Side-chain replacements in a nanobody against a HicB-like antitoxin

A phenylalanine offers its aromatic ring from a strand of the target, a bacterial HicB-like antitoxin of toxin-antitoxin system domain-containing protein. The site also includes a tyrosine and an acidic loop.

Target sequence, possibly a single domain: MPTRYRYTIEIIPEEDGIGYYAVVPSLPGCFSQGKTIEEAKKNIKEAIALHIKSLKKAGEPIPSESAEAYKTVIEVAA

Starting nanobody: EVQLVESGGGLVRAGGSLRLSCAASLRDPDIHILGMGWFRQDPGKEREFVAAIRMLIDDTSYPDSVKGRFTISKDNARNAVYLQMNNLKPEDTAVYYCAVRIVVVTTLKEQIYWGQGTQVTVSS

A model of the two together, with the target as the first chain:
């Protein structure tokens, strides 16, 4: 039975307006691209799986994310 | 910091071929390459797009002026790209510049770095 891991990803449009990249804040070096959001999501999922496999092979701890972290947006008039 | 090393230019007769190389050197683990490509510039003219490739997916782009004659390829292990230029014409004569587009993942800011340029001369 495979262990399930949960990570926050950020998918950002490339500045040229064509394509996206994805980063995993809690896994340094995990990075992907895609022509669409869905392609970038698929590719970062694959990159995470490979990254975890590499950590296990090296005997290194696998980072976990705090479920208590909170991100929000606040509007301020200045 | 990003450094680019270009090579492969020279003098060739019309109809000939050349292969340009460009390798990017990255020292910061927070920097990732989004794409690499080639531009060229004739004296007295603006820089012209020649070819680009995204580094992590199969996505290449060419203008009509070189499509079918030029092919860009990549070697991700070396952070390098290659431009195979076939059936060269005198109008392809220019300084060819490698460009790399990166992102700093801690800031999510993109930047473009340029090579020094390599001369390609196509004689009649």
């Amino acid at each position: 039975m495979p262990t399930r891991y949960r990570y926050t990803i950020e998918i950002i449009p490339e500045e040229d307006g064509i394509g996206y990249y994805a980063v995993v804040p809690s896994l340094p070096g995990c990075f992907s691209q895609g022509k669409t959001i869905e392609e970038a999501k698929k590719n970062i999922k694959e990159a995470i799986a490979l990254h975890i496999k590499s950590l296990k092979k090296a005997g290194e701890p696998i980072p976990s994310e705090s479920a208590e972290a909170y991100k929000t947006v606040i509007e301020v008039a200045a | 910091e990003v450094q680019l090393v270009e090579s492969g230019g020279g003098l060739v007769r019309a109809g000939g071929s050349l292969r340009l190389s460009c390798a990017a050197s990255l020292r910061d683990p927070d920097i990732h390459i989004l794409g690499m490509g080639w531009f060229r510039q004739d004296p007295g003219k603006e820089r012209e797009f020649v070819a680009a490739i995204r580094m992590l997916i199969d996505d290449t782009s060419y203008p009509d002026s070189v499509k079918g004659r030029f092919t860009i390829s990549k070697d991700n292990a070396r952070n390098a790209v290659y431009l195979q230029m076939n059936n060269l014409k005198p109008e392809d004569t220019a300084v060819y510049y490698c460009a790399v587009r990166i992102v700093v993942v801690t800031t999510l800011k993109e930047q473009i770095y340029w090579g020094q340029g390599t001369q390609v001369t196509v004689s009649s």

Numbering runs sequentially along each chain, without an antibody scheme. The structures are computed, as is every verdict on whether binding improves, weakens or holds, and nothing is measured.

At the start, the binder's CDR1 and CDR3 cover target Tyr21 and Phe31, its CDR2 lies along target Gln33, and its Arg54 and Arg101 pair with target Glu14 and Asp16. Each candidate makes replacements in the incumbent, the best binder so far, and is compared with it.

1. What does Leu56Tyr do in CDR2? It brings a predicted gain and is carried forward. Like the leucine, the tyrosine rests against target Phe31, Ser32 and Gln33 and hydrogen-bonds through its backbone to Gln33. Binder Met55 now adds a backbone hydrogen bond to that glutamine, so the larger, aromatic side chain may seat the loop better along the strand.

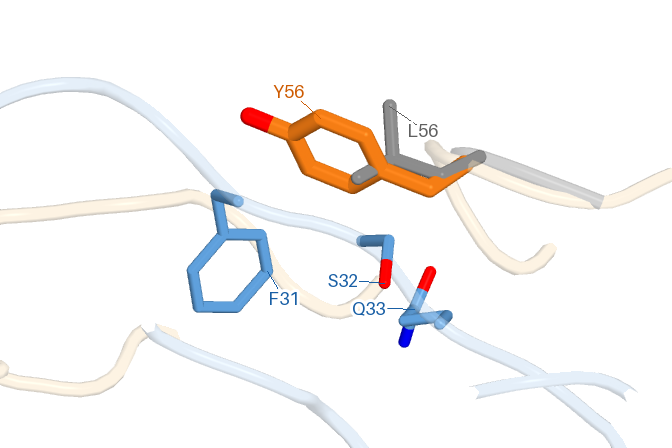
Leu56Tyr is shown with the old side chain in gray, the new one in orange, and target Phe31, Ser32 and Gln33 in blue. The close-ups each come from a single predicted structure, whose polar contacts are dashed; the text follows the consensus of the predictions, so the two can differ.

2. How does Ile57Val/Arg101Tyr/Glu110Asp fare across CDR2 and CDR3? The predicted loss is large, and no reliable pose emerges. In the incumbent, Ile57 touches target Gln33 and Gly34, Arg101 forms salt bridges with target Glu14 and Asp16, and Glu110 hydrogen-bonds to target Glu15. Removing a positive charge beside the acidic loop is a plausible cost, but the shortened side chains could also contribute.

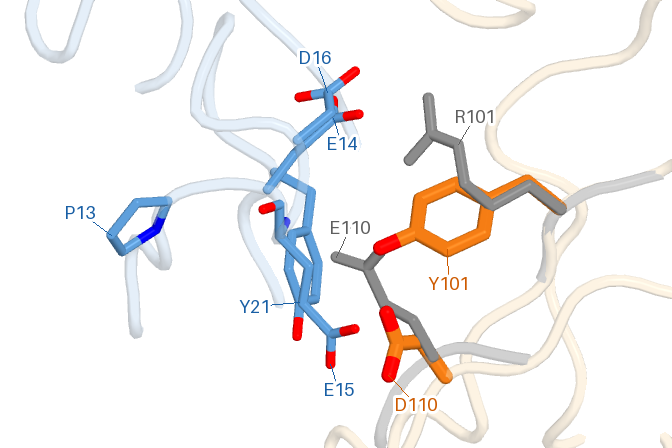
Glu110Asp and Arg101Tyr are overlaid on the earlier pose, with target Pro13, Glu14, Glu15, Asp16 and Tyr21.

3. What follows from Glu110Gln alone in CDR3? A predicted loss follows. Glutamine removes a negative charge near target Glu15, hydrogen-bonds to the backbone of target Pro13 and Glu15, and reaches Glu14 and Tyr21. However, the hydrogen bond from its own backbone to Glu15 disappears, and binder Leu34 stops packing against target Gln33. Those small shifts may outweigh the relief of repulsion, though the contacts do not settle it.

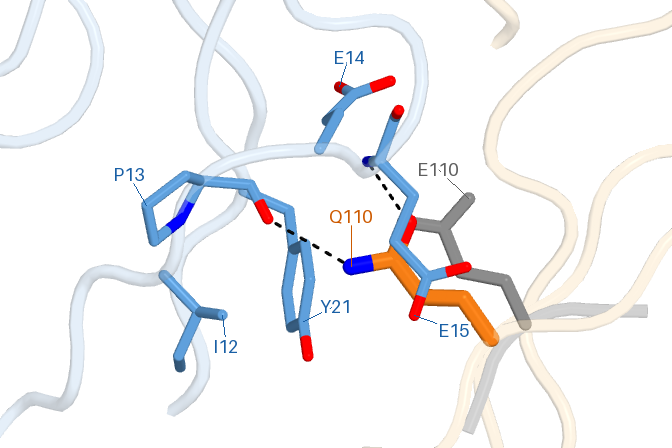
Glu110Gln appears with target Ile12, Pro13, Glu14, Glu15 and Tyr21.

4. Where does Tyr56His/Val105Lys leave the binder? It suffers a large predicted loss and cannot be placed with confidence. The incumbent's Tyr56 in CDR2 and Val105 in CDR3 both lie against target Phe31, and the valine also meets target Val23. A charged lysine seems ill suited to that nonpolar patch, although its effect cannot be separated from that of the smaller histidine ring.

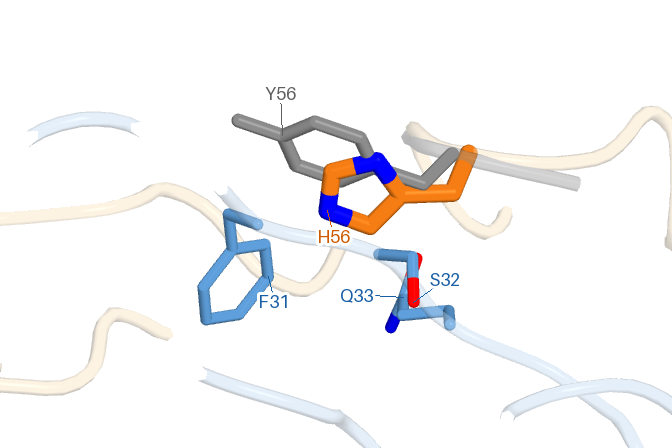
Tyr56His is superimposed on the earlier pose beside target Phe31, Ser32 and Gln33.

5. What happens with Leu34Tyr in CDR1? The result is a large predicted loss, with no dependable model of the complex. Binder Leu34 fits among target Tyr21, Phe31 and Gln33 while its backbone hydrogen-bonds to Gln33. A longer, rigid ring probably does not fit the space that leucine fills.

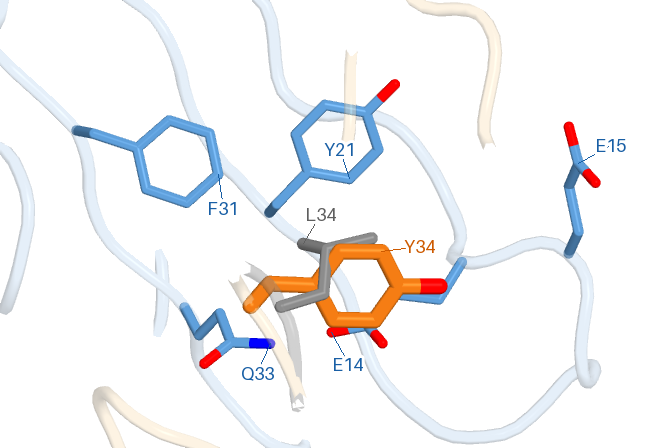
Leu34Tyr is laid onto the earlier pose among target Glu14, Glu15, Tyr21, Phe31 and Gln33.

6. How does CDR2 respond to Tyr56Arg/Ile57Leu/Asp59Pro? This candidate shows a large predicted loss, and its placement is uncertain. The incumbent's residues follow the target from Phe31 through Gly34 to Lys35. Proline could distort the loop, arginine puts charge where a ring lay, and leucine changes the branching, so any of them might disturb the fit.

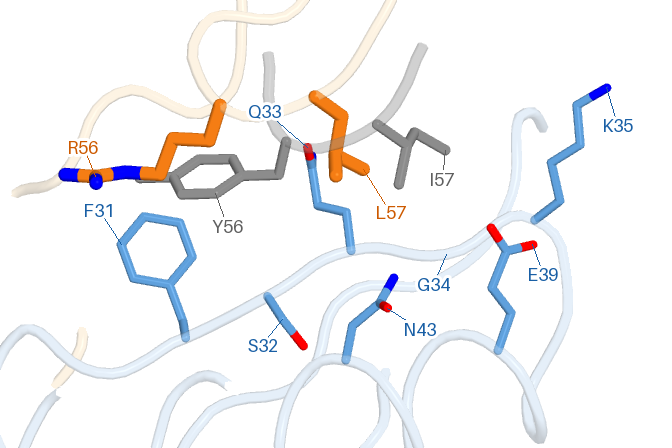
Tyr56Arg and Ile57Leu are drawn with target Phe31, Ser32, Gln33, Gly34, Lys35, Glu39 and Asn43.

7. What is the effect of Glu110His? It produces a large predicted loss. Histidine touches and hydrogen-bonds to target Glu15 and Tyr21, but the glutamate's hydrogen bonds involving the backbone are gone, as is the packing of binder Leu34 against target Gln33. The geometry of the bonding here appears to matter more than avoiding a nearby like charge.

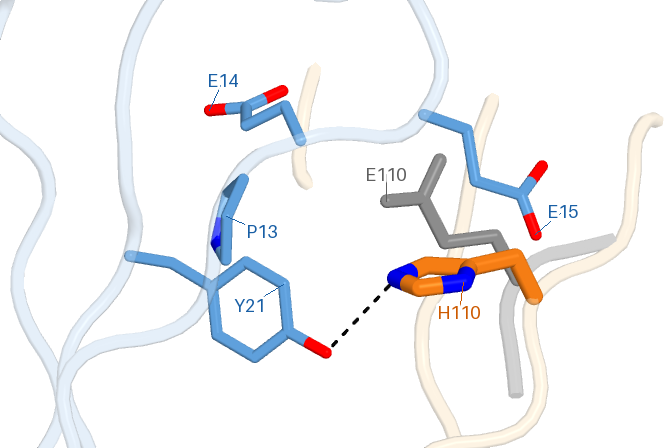
Glu110His is shown beside target Pro13, Glu14, Glu15 and Tyr21.

8. What comes of Leu34Tyr/Leu108Asn? A large loss is predicted, without a trustworthy pose. Binder Leu108 in CDR3 lies on target Ile12 and Tyr21, which a small polar asparagine would probably cover less well. Since Leu34Tyr alone gives a large predicted loss, however, this candidate says little about position 108.

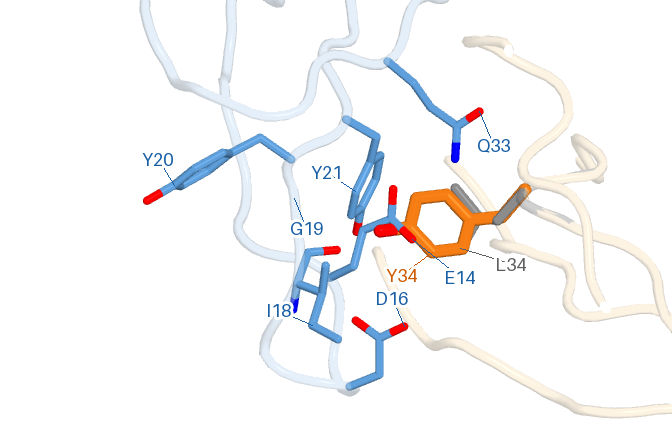
Leu34Tyr is overlaid on the earlier pose near target Glu14, Asp16, Ile18, Tyr21 and Gln33.

9. How does Arg54His/Tyr56Thr/Val103Thr compare with the incumbent? It registers a large predicted loss and finds no convincing pose. Histidine is shorter than binder Arg54 and mostly neutral, so it is unlikely to keep the salt bridges to target Glu14 and Asp16. The threonines offer less nonpolar surface where binder Tyr56 and Val103 meet target Phe31. The share of each replacement is unknown.

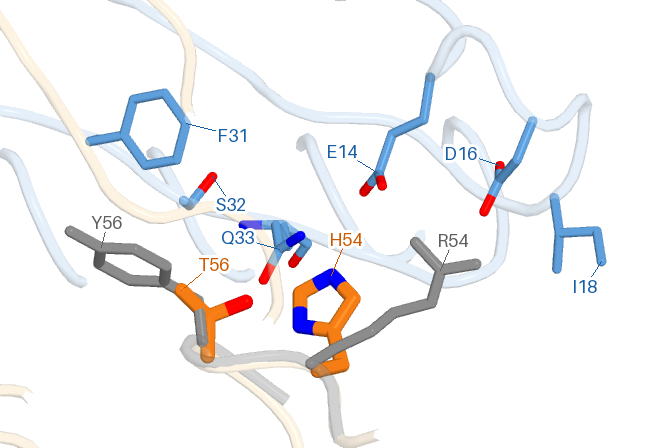
Arg54His and Tyr56Thr are set onto the earlier pose with target Glu14, Asp16, Ile18, Phe31, Ser32 and Gln33.

10. What does Glu110Pro bring? It brings a large predicted loss. Proline still touches target Glu15 but makes no hydrogen bond, having neither a backbone NH nor a polar side chain. Binder Val105 newly meets target Pro28 and binder Leu108 meets target Val23, while binder Leu34 loses its packing against target Gln33. The added nonpolar contact apparently cannot replace the bonds to the acidic loop.

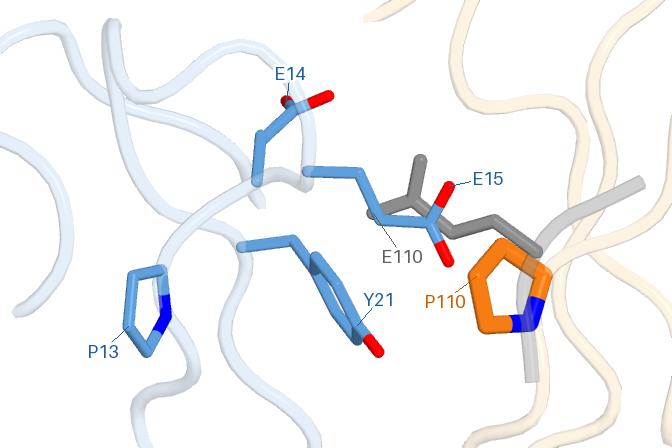
Glu110Pro appears next to target Pro13, Glu14, Glu15 and Tyr21.

11. How does the binder take Leu34Asp? The predicted loss is large, and the bound arrangement is unresolved. Aspartate would put a negative charge where leucine meets the rings of target Tyr21 and Phe31. Together with the tyrosine result, this suggests that the position needs both nonpolar character and a particular size.

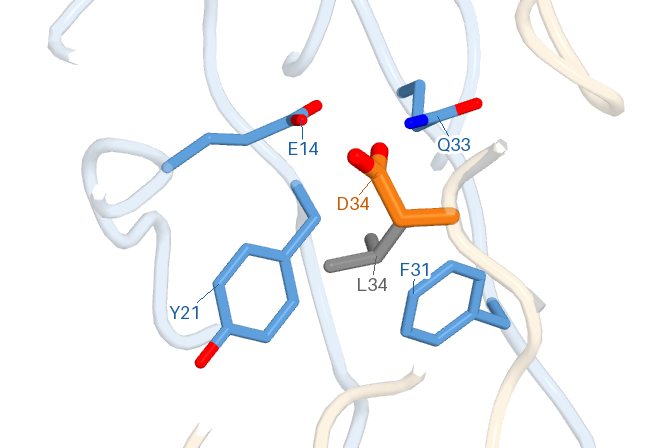
Leu34Asp is superimposed on the earlier pose with target Glu14, Tyr21, Phe31 and Gln33.

12. What results from Glu110Tyr? The candidate incurs a large predicted loss, with no reliable pose from which to read new contacts. A bulky ring probably cannot reproduce the glutamate's hydrogen bonding to target Glu15, an interpretation that also fits histidine.

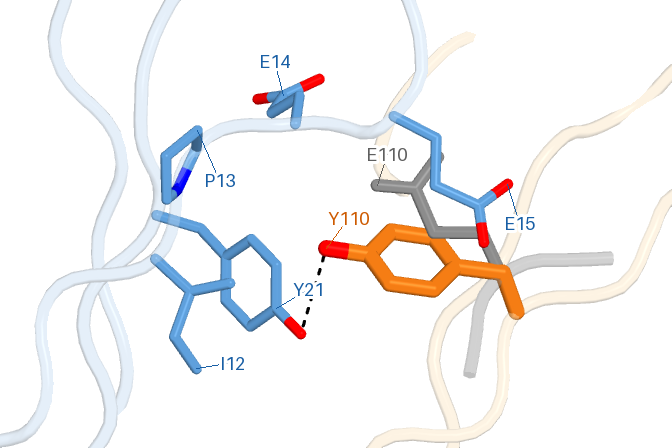
Glu110Tyr is drawn with target Ile12, Pro13, Glu14, Glu15 and Tyr21.

13. How does Arg54Lys/Ser61His/Leu108Arg fare? It yields a predicted gain and becomes the incumbent. In CDR2, Lys54 keeps the salt bridges to target Glu14 and Asp16 and the hydrogen bond to the backbone of target Ile18. Binder His61 grazes that isoleucine, where serine had no steady contact. In CDR3, Arg108 stays on target Ile12, gives up Tyr21 and forms a salt bridge with Glu10, though it nears the positive target Lys71. The new charge pair is an appealing explanation, but no candidate isolates it.

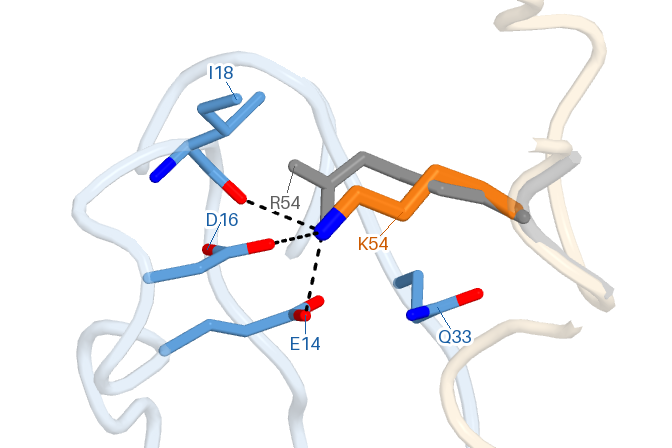
Arg54Lys is shown with target Glu14, Asp16, Ile18 and Gln33.

14. What happens with Leu34Val/Glu110Val? A large predicted loss results, leaving the pose in doubt. The incumbent's Leu34 touches target Glu14, Tyr21 and Phe31, and a shorter valine may not reach them. At binder position 110, a valine side chain cannot hydrogen-bond to the backbone of target Glu15. Either replacement, or both, could be responsible.

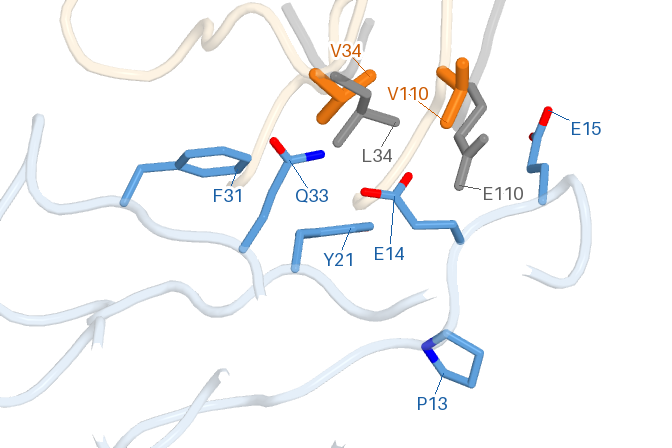
Leu34Val and Glu110Val appear among target Pro13, Glu14, Glu15, Tyr21, Phe31 and Gln33.

15. What does His32Lys/Thr106Ser do? The outcome is a predicted gain, and both replacements are kept. In CDR1, Lys32 preserves the histidine's contact with target Gly29 and Phe31 and adds a hydrogen bond to the Gly29 backbone, a natural partner for a flexible amine. Position 106 in CDR3 has no steady target contact before or after. Binder Arg108 also settles against target Tyr21 and away from target Lys71, so the benefit may be partly indirect.

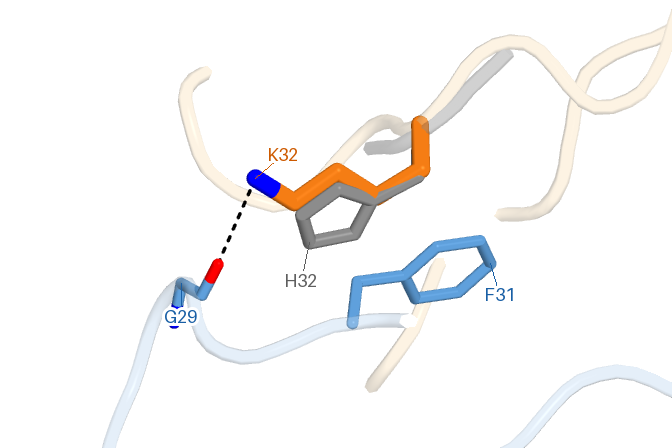
His32Lys is drawn beside target Gly29 and Phe31.

16. Where does Arg101Leu/Glu110Gln lead in CDR3? It leads to a predicted loss. Leucine still touches target Asp16 but cannot form the arginine's salt bridges to Glu14 and Asp16. Glutamine again bonds to the backbone of target Pro13 and Glu15. Elsewhere, binder Lys32 lets go of target Gly29, and binder Val105 of target Val23. The missing charge probably matters, but Glu110Gln alone is unfavorable in an earlier incumbent, so the cost cannot be assigned to leucine.

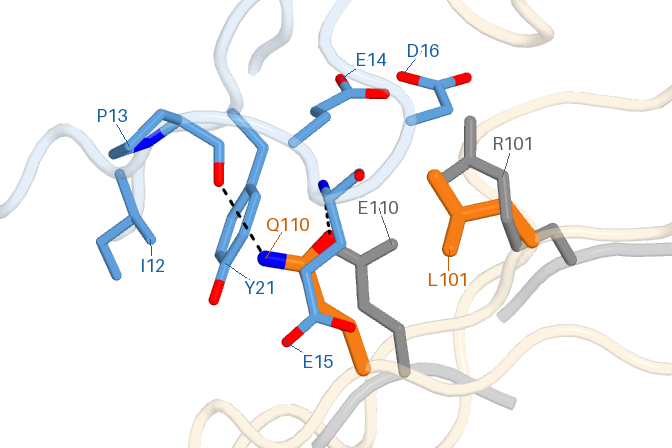
Glu110Gln and Arg101Leu are shown with target Ile12, Pro13, Glu14, Glu15, Asp16 and Tyr21.

17. What is the effect of Asp59Trp in CDR2? A loss is predicted, so the incumbent stands. Aspartate lies against target Lys35, whereas tryptophan meets target Ile18, which binder His61 no longer touches. Binder Asp58 gains a backbone hydrogen bond to target Lys35, but binder Met55 loses its bond to target Gln33 and binder Val105 leaves target Phe31. The large ring seems to win its contact by unsettling others.

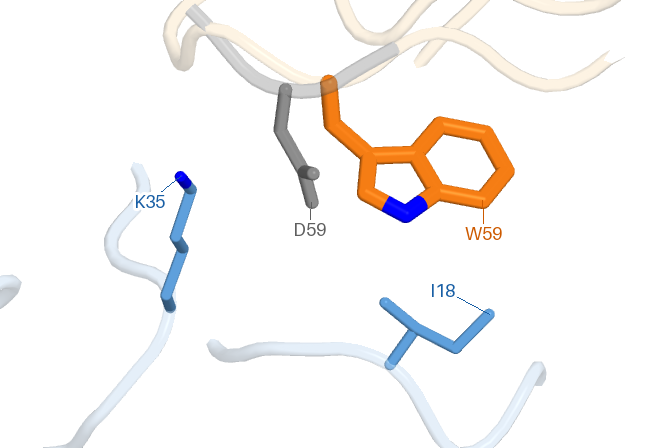
Asp59Trp appears with target Ile18 and Lys35.

The best design overall is candidate 15, which carries His32Lys/Arg54Lys/Leu56Tyr/Ser61His/Thr106Ser/Leu108Arg. It shows a large predicted gain over the start, and its interface is modelled with confidence.

Final nanobody: EVQLVESGGGLVRAGGSLRLSCAASLRDPDIKILGMGWFRQDPGKEREFVAAIKMYIDDTHYPDSVKGRFTISKDNARNAVYLQMNNLKPEDTAVYYCAVRIVVVSTRKEQIYWGQGTQVTVSS

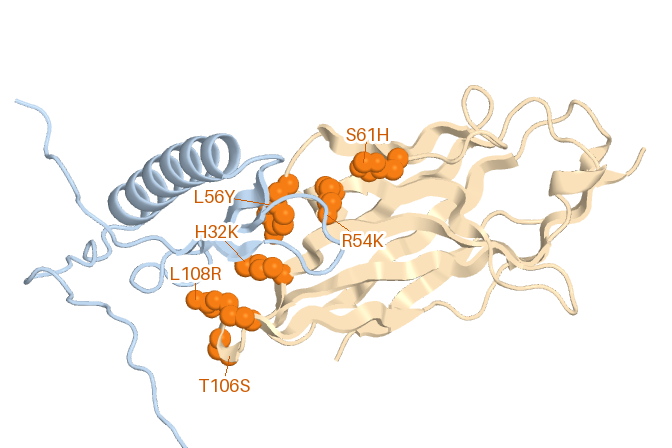
The whole final complex is shown with the target in pale blue, the binder in pale orange, and side chains that differ from the start as orange spheres.

The predictions favor a binder that covers target Tyr21, Val23 and Phe31 with modest nonpolar side chains: leucine at 34 and valines at 103 and 105. The evidence is firmest for binder Leu34, since the valines change only alongside other residues. Along the target strand, they favor tyrosine over leucine at 56, with the backbones of binder residues 34, 55 and 56 hydrogen-bonded to target Gln33.

Around this center, the favored design brings positive side chains to the target's acids, with Lys54 and Arg101 facing target Glu14 and Asp16, and Arg108 facing target Glu10. Its Lys32 reaches the backbone of target Gly29. All of these preferences rest on combined replacements. Binder position 110 is an exception to charge matching, because glutamate, bonded to the backbone of target Glu15, is predicted to outperform glutamine, histidine, proline and tyrosine. The predictions argue against replacing that glutamate, against a bulky ring or an acid at 34 and against tryptophan at 59. Less directly, they also discourage stripping positive charge from 54 or 101, or putting polar side chains at 103 or 105.